# Side-chain replacements in a nanobody against an Rv2179c-like exoribonuclease

The surface this nanobody covers combines exposed aromatic and aliphatic side chains, mostly on helices, with charged and polar groups among and around them. It belongs to a 3'-5' exoribonuclease Rv2179c-like domain-containing protein from Betaproteobacteria.

Target sequence: MVSLLFFDCEFTDLSSSASLISAGFITQSGDSFYAELSDYEEASCNDFVKATVLPLLSSPAISTADFLSALTDWLSSRGEDFMFIADSDWDQMILTKTFVSVGMTIPKNWRFQKAPDNFASGMQRNLFNDEIAAFFLRHRDQKQHHALTDACAIRSAYLRAASGY

Starting nanobody: EVQLVESGGGVVQPGGSLRLSCAASGFTFSYFDMSWVRQAPGKGPEWVSSITSDGDRTYYADSVKGRFTISRDNSKNTLYLQMNSLRPEDTALYYCAREGGGLLPGGDKSSQGTLVTVSS

Structure prediction before any mutation:
Amino acid sequence: MVSLLFFDCEFTDLSSSASLISAGFITQSGDSFYAELSDYEEASCNDFVKATVLPLLSSPAISTADFLSALTDWLSSRGEDFMFIADSDWDQMILTKTFVSVGMTIPKNWRFQKAPDNFASGMQRNLFNDEIAAFFLRHRDQKQHHALTDACAIRSAYLRAASGY
Amino acid sequence: EVQLVESGGGVVQPGGSLRLSCAASGFTFSYFDMSWVRQAPGKGPEWVSSITSDGDRTYYADSVKGRFTISRDNSKNTLYLQMNSLRPEDTALYYCAREGGGLLPGGDKSSQGTLVTVSS
């Protein structure tokens, strides 16, 4: 049995030196996990990230090692095999890099897909994209570029596309 | 489905100018912040510029400030990059990116980019 997990990462810049700033995860049933990391350098953030991502941070930051430990502990009671779903290849790449930065690798029971590319039907892919926009229209008090909010939008869009209605 | 189609690249001498365009379809363009990203031969990607969904604010990498201008026309679903005073180090494949449910990069691999070559 494979459990679905929707996630989004925010990071300092589009570069080989990018570091994770925050990550949000939400299960199909709506249980969520969100963390802000202390290990990135604010000076490494580009001006867009400084203007749009950093102002939304509100939680006490934790180390990379504490984040990965807390994430794996949080998942330990939520299933045995996981399918992580994001809307960008960069989310997987940054999460993988984050594991490597502390001498670890992605657990073998974790698999990744990029939505909406994983849907075979053009109609399903259109429903996904339509719901992303509709989500933020319905939740005007929530801001793009917050990792948990963005993960929630991905979850809503994925479930709509999968239902086909 | 989301499509981003870049155009306007070419070969130009140092000091020259080019205007890049990015035609967007398959999503509500006016709801999303947009960015230009470039990748020089043999190098990783580099963020160039971003613009907010309503066009009110613009952001630039230090390497291009004062020379490049990002803009958008939401009525035409089009993003632009005006590049002036071009230098050889601006040689790269340029592509646009939608700032959707995540950071900058390039969640949208459907674009091919447009090549800019600056050489004498």
């Amino acid at each position: 049995m494979v459990s679905l997990l929707f996630f989004d990462c925010e990071f300092t810049d589009l570069s080989s030196s990018a570091s994770l700033i925050s990550a949000g995860f939400i299960t199909q049933s709506g249980d969520s996990f969100y963390a802000e990391l202390s290990d990135y350098e604010e000076a490494s953030c580009n001006d867009f990230v400084k203007a749009t991502v950093l102002p939304l941070l509100s939680s006490p930051a934790i180390s990379t090692a504490d984040f990965l430990s807390a994430l794996t502990d949080w998942l330990s009671s939520r299933g045995e095999d996981f399918m992580f779903i994001a809307d960008s290849d960069w989310d997987q790449m940054i999460l993988t890099k984050t594991f490597v930065s502390v001498g670890m690798t992605i657990p073998k029971n974790w698999r990744f897909q990029k939505a909406p590319d994983n849907f075979a039907s053009g109609m399903q892919r259109n429903l996904f994209n339509d719901e992303i926009a509709a989500f933020f229209l319905r939740h005007r008090d929530q801001k793009q570029h917050h990792a948990l909010t963005d993960a929630c939008a991905i979850r809503s869009a994925y479930l709509r596309a999968a239902s086909g209605y | 489905e989301v499509q981003l189609v870049e155009s306007g690249g070419g070969v130009v001498q140092p000091g020259g100018s080019l205007r890049l365009s990015c035609a967007a379809s398959g999503f509500t363009f006016s709801y999303f912040d947009m960015s230009w990203v470039r990748q020089a031969p043999g190098k990783g990607p580099e963020w160039v510029s971003s613009i907010t969904s309503d066009g009110d604010r613009t952001y630039y990498a230090d390497s291009v400030k004062g020379r490049f201008t990002i803009s958008r026309d939401n009525s035409k679903n089009t993003l632009y990059l005006q590049m002036n005073s071009l230098r050889p180090e601006d040689t790269a494949l340029y592509y646009c990116a939608r700032e959707g449910g995540g950071l900058l990069p390039g969640g949208d691999k459907s674009s091919q980019g447009t090549l800019v070559t600056v050489s004498s």

All structures and binding effects here are computed, not measured. Numbering is sequential along each chain and follows no antibody scheme. Each design is made from, and compared with, the best one so far, called the template.

Design 1. Y31→A/S50→I/Y59→H alters three contacts: binder Y31 rests on target A133 and L137, S50 on target F48, and Y59 on target D47, F48 and A51. The predicted interaction suffers greatly, and the template stays. The variant cannot be placed reliably on the target. Lost tyrosine surface or crowding by isoleucine could be responsible.

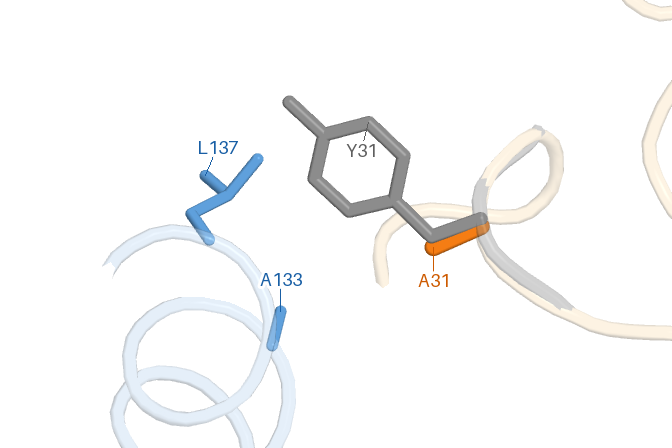
Y31→A is overlaid on the template pose near target A133 and L137, with the old side chain gray, the new one orange and target residues blue. Here and below, any dashes link polar atoms that lie close in one sampled model; some don't hold up in repeat predictions, and the text doesn't count them.

Design 2. In D33→Y/G106→Y/D108→Y, binder D33 starts out touching target F48 and hydrogen-bonding to H145. Binder G106 has no regular partner, and D108 grazes target K114. With these replacements in place, the target is predicted to be engaged far worse than by the template. No dependable binding geometry emerges, perhaps because three added rings need too much room.

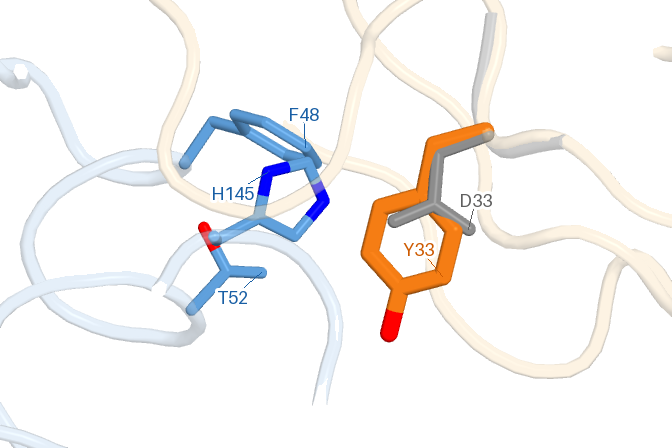
D33→Y is overlaid on the template pose near target F48, T52 and H145.

Design 3. D33→P/Y59→V/G100→D changes two binder residues that touch target F48, plus a glycine that skims target Q144, H145 and D150. From what the model says, this likely diminishes binding greatly. The complex is too uncertain to read, but proline cannot supply aspartate's side-chain hydrogen bond, and valine lacks tyrosine's reach.

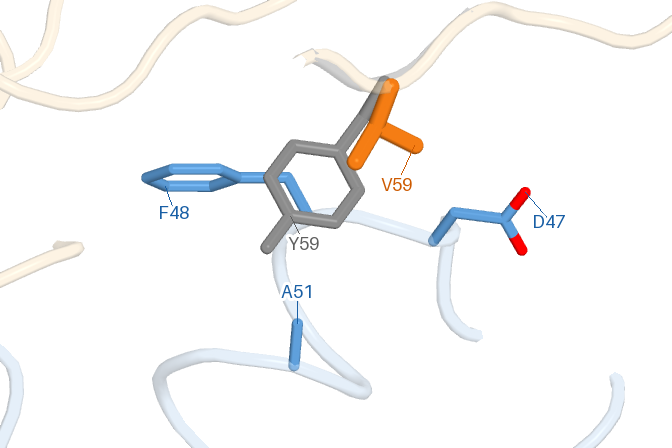
Y59→V is overlaid on the template pose near target D47, F48 and A51.

Design 4. D33→I/E99→Q removes two binder acids beside target F48, the first also bonded to target H145. The modelled interaction suffers severely, leaving no trustworthy arrangement of the chains. This patch may need its polar partners despite the hydrophobic ring, although the two replacements cannot be separated.

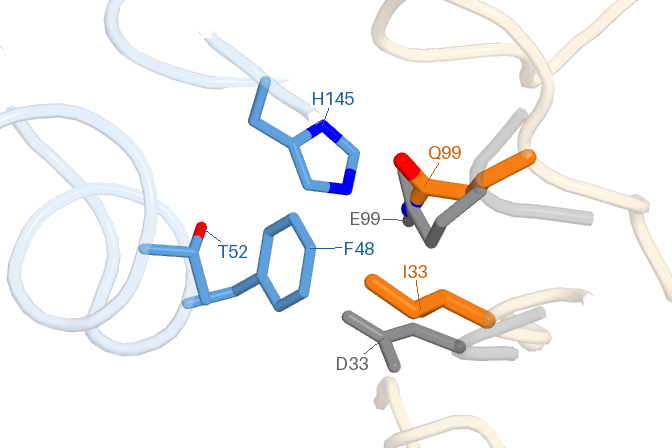
D33→I/E99→Q is shown with target F48, T52 and H145.

Design 5. F32→W enlarges a binder ring that lies against target I132. With tryptophan in place, the target is expected to be engaged better, and this design becomes the template. The new ring keeps the same partner and plausibly covers more of that hydrophobic helix residue.

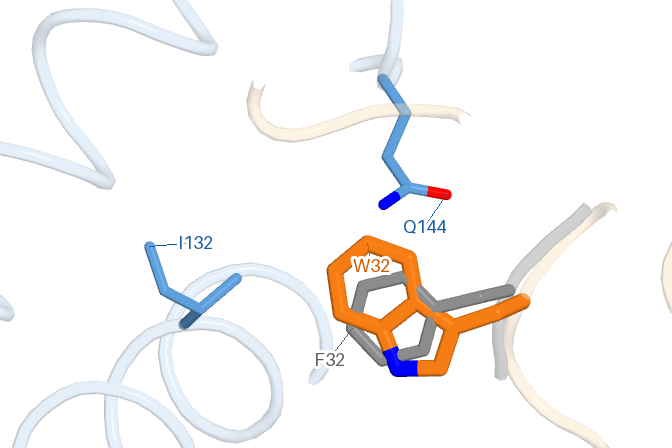
F32→W is shown with target I132 and Q144.

Design 6. Y31→V/L103→D replaces a binder tyrosine that now only brushes target Q144 and a leucine without a consistent contact. The model suggests that the pair enhances binding, and both are carried forward. The nanobody shifts: its V31 meets target A133, and D103 forms a salt bridge with target K114, though close to the acidic D89 and D117. Binder P45 and L104 gain target S15 and D89 respectively, while R98 loses a hydrogen bond to target N129. The new charge pair and packing may outweigh those costs.

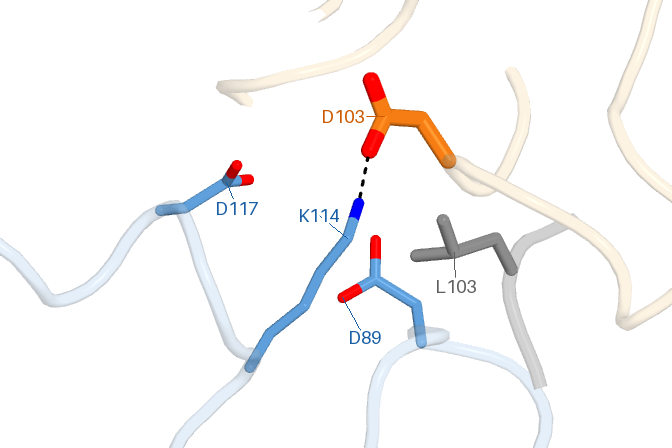
L103→D is shown near target D89, K114 and D117, with the old binder overlaid on the new pose.

Design 7. T28→R/V31→H/S50→H changes two binder residues on target A133 and one on target F48. The computed interaction suffers badly. Binder R28 gains a salt bridge to target D130 and H50 still meets F48, but H31 hardly reaches A133. Binder D33 loses both target F48 and H145, and P45 loses target S15. A bulkier residue 50 may displace D33, a loss the new bridge would not repay.

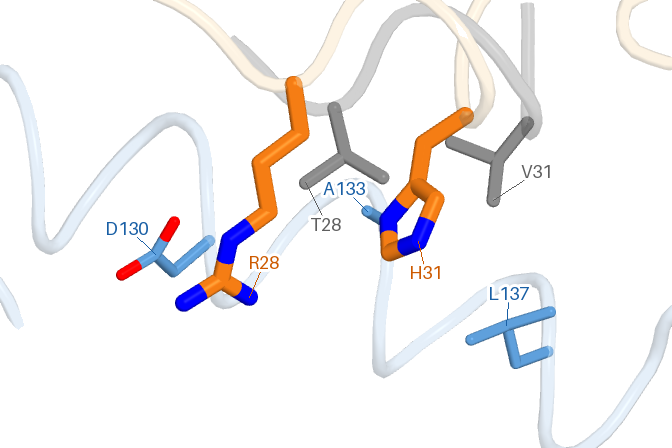
T28→R/V31→H is shown with target D130, A133 and L137.

Design 8. D33→Q/S35→Y/L104→Y replaces the binder's partner for target F48 and H145, a serine grazing target L14, and a leucine touching target D89, W90 and M93. With these in place, predicted engagement is far worse than the template's. Binder Q33 keeps both contacts. Y35 reaches target L14 as binder V37 loses it, and Y104 gives up the packing and backbone hydrogen bond to target D89. The large rings may disturb the fit, despite new hydrogen bonds elsewhere.

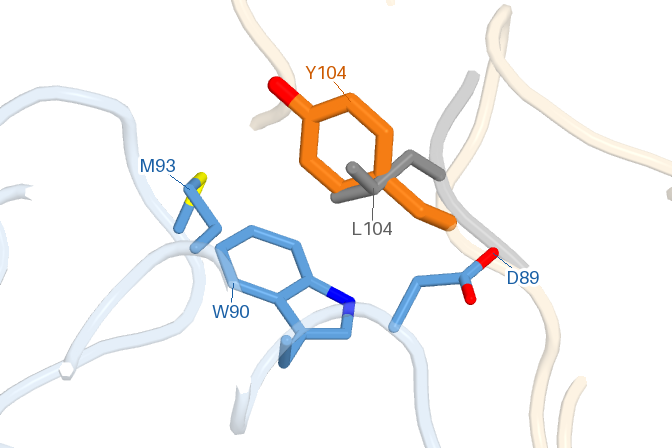
L104→Y is shown with target D89, W90 and M93.

Design 9. F27→E/W32→F/S50→A involves a binder residue with no lasting contact, the ring on target I132 and the serine on target F48. According to the model, it likely enhances binding, and all three replacements enter the template. Binder E27 stays free, F32 touches target I132 and A133, and A50 keeps target F48. Binder V31 adds a backbone hydrogen bond to target Q144, while P45 loses target S15. Alanine may suit the aromatic neighbor better than serine does, but no replacement can be credited alone, including the return to phenylalanine.

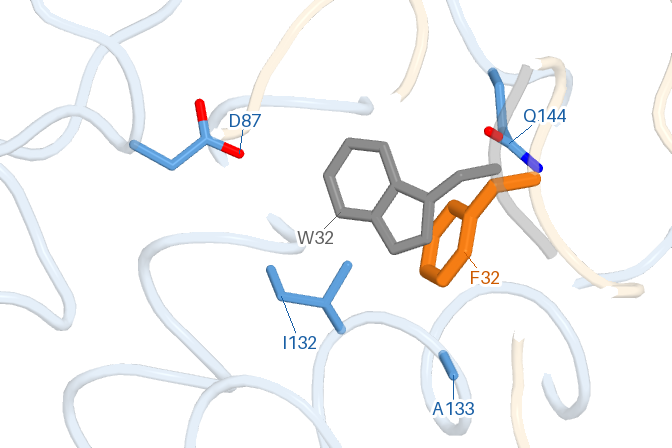
W32→F is shown with target D87, I132, A133 and Q144.

Design 10. Before T28→V/Y59→W/G102→L, binder T28 touches target A133, Y59 covers target D47, F48 and A51, and G102 bonds backbone to backbone with target D87. The predicted interaction suffers. Binder V28 keeps its contact and W59 adds target T52, while L102 touches target L14 and bonds to S88 instead of D87. Glycine may allow a loop shape worth more than the extra packing.

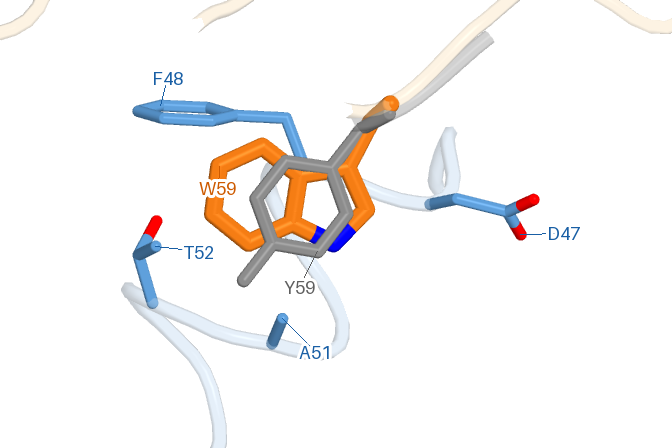
Y59→W is shown with target D47, F48, A51 and T52.

Design 11. Y59→K/D103→H replaces that same binder tyrosine and the aspartate paired with target K114. With both in place, the target is expected to be engaged far worse, and the model settles on no credible placement. Losing an aromatic contact and a salt bridge together is a plausible cause.

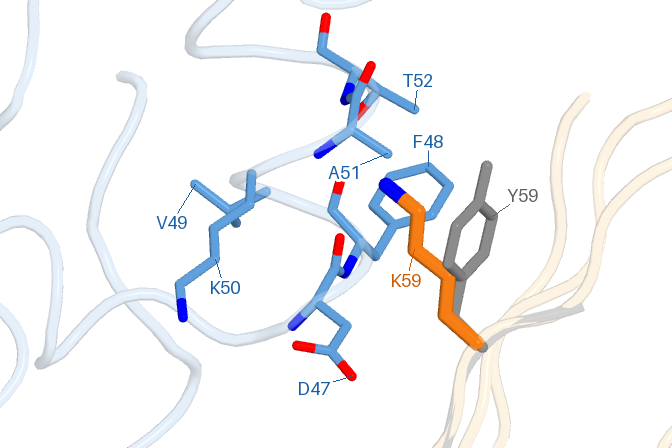
Y59→K is overlaid on the template pose beside target residues D47 through T52.

Design 12. V31→R replaces the binder valine that touches target A133 and bonds through its backbone to Q144. The model indicates that this likely diminishes binding. Arginine keeps A133 but loses the bond. Binder E1, V2 and T28 also lose target N126, N129 and A133 respectively, although R98 and G100 gain hydrogen bonds. The long side chain seems to unseat this edge of the interface.

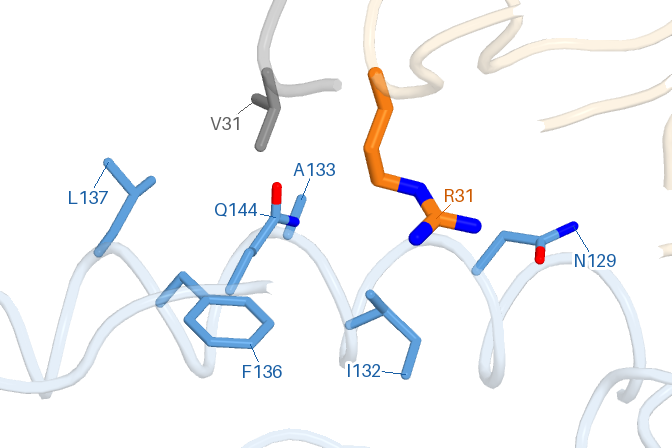
V31→R is shown with target N129, I132, A133, F136, L137 and Q144.

Design 13. F32→Y/D103→L changes the binder ring on target I132 and A133 and the acid facing target K114. The modelled interaction suffers greatly. Binder Y32 keeps only I132, L103 merely skims target D87 and S88, and L104 leaves target W90. The missing salt bridge probably contributes, and the added hydroxyl may too.

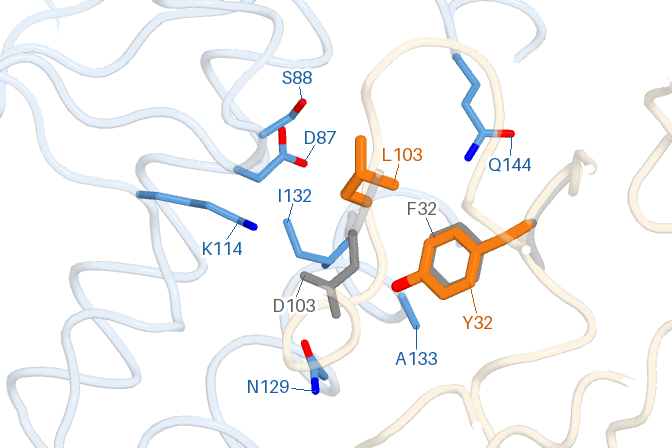
F32→Y/D103→L is shown with target residues including D87, S88, K114, I132 and A133.

Design 14. F32→N exchanges the binder ring on target I132 and A133 for a small amide. With asparagine in place, computed engagement is worse than the template's. It loses both contacts and only brushes target Q144. New hydrogen bonds from binder R98, G100 and G101 apparently cannot make up for the lost hydrophobic cover.

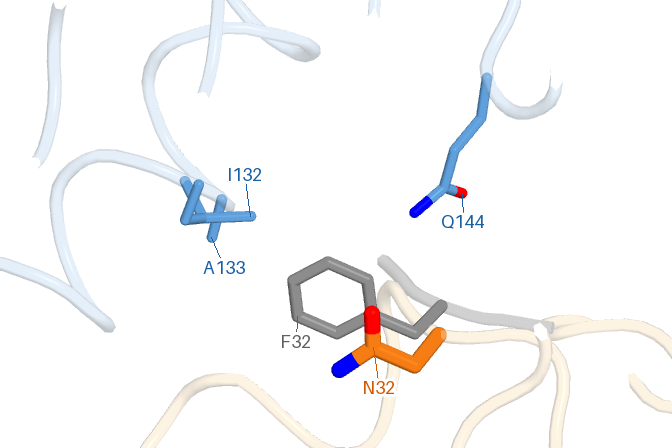
F32→N is shown with target I132, A133 and Q144.

Design 15. D103→L/P105→S replaces the binder's partner for target K114 and a proline in faint contact with target W90. By the model's account, this likely diminishes binding. Binder L103 settles against target P116 and N129, S105 finds no stable partner, and L104 again loses target W90. The repeat suggests that the salt bridge helps position this loop.

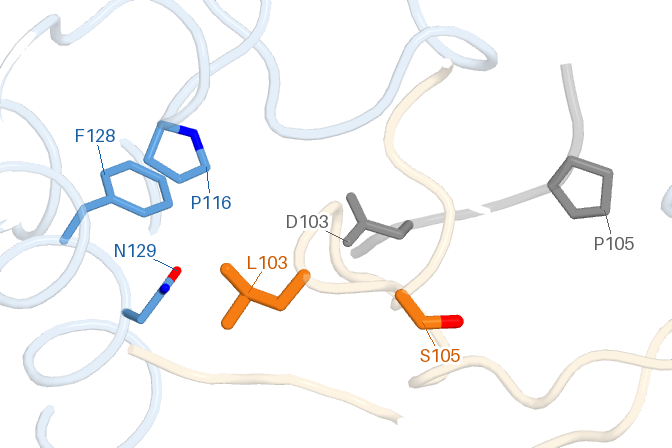
D103→L/P105→S is shown near target P116, F128 and N129, with the old binder overlaid on the new pose.

Design 16. L104→A/D108→S shortens a binder leucine on target L14 and W90 and an aspartate with a backbone hydrogen bond to target K114. The predicted interaction is essentially unaffected, and the template stays. Binder S108 loses contact, but A104 touches target D89 and W90 and makes a backbone hydrogen bond to D89, while binder P105 closes onto W90. Gains and losses appear to balance.

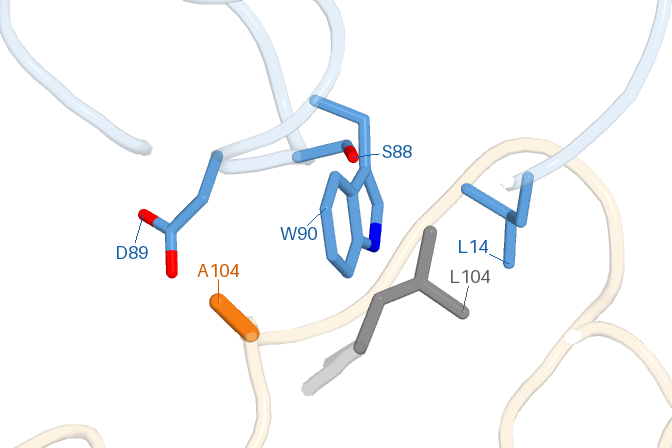
L104→A is shown with target L14, S88, D89 and W90.

The best overall is design 9, which differs from the start by F27→E/Y31→V/S50→A/L103→D. It is predicted to bind far better than the start, with a confidently modelled interface.

Final nanobody: EVQLVESGGGVVQPGGSLRLSCAASGETFSVFDMSWVRQAPGKGPEWVSAITSDGDRTYYADSVKGRFTISRDNSKNTLYLQMNSLRPEDTALYYCAREGGGDLPGGDKSSQGTLVTVSS

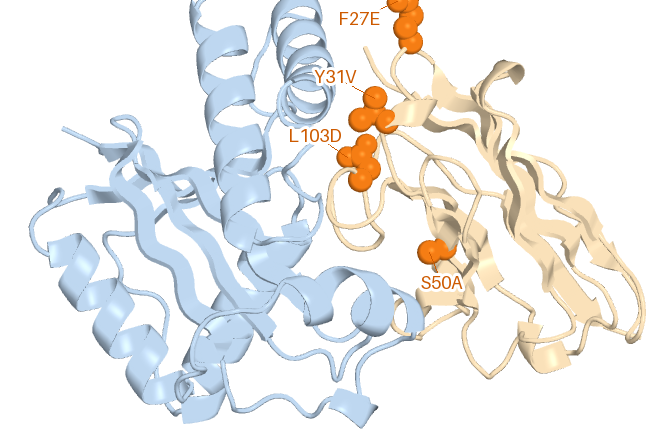
The final complex has the target in pale blue and the binder in pale orange, with side chains that differ from the start as orange spheres.

The predictions favor a binder that surrounds target F48 with aromatic W47 and Y59, a small residue such as A50, and acidic D33 and E99, with D33 also bonding to target H145. At target I132 and A133, they favor compact V31 and a hydrophobic ring, phenylalanine or tryptophan, at binder position 32. Binder D103, E1 and K65 supply opposite charges for target K114, R125 and D47 respectively. Binder V37, P45 and L104 cover target L14 and W90, although alanine at 104 is tolerated alongside serine at 108.

Arginine at binder position 31 and asparagine at 32 each weaken predicted binding on their own. Bulk at 50 and replacement of D33, Y59, G102 or D103 also look best avoided, though that evidence comes only from combined replacements.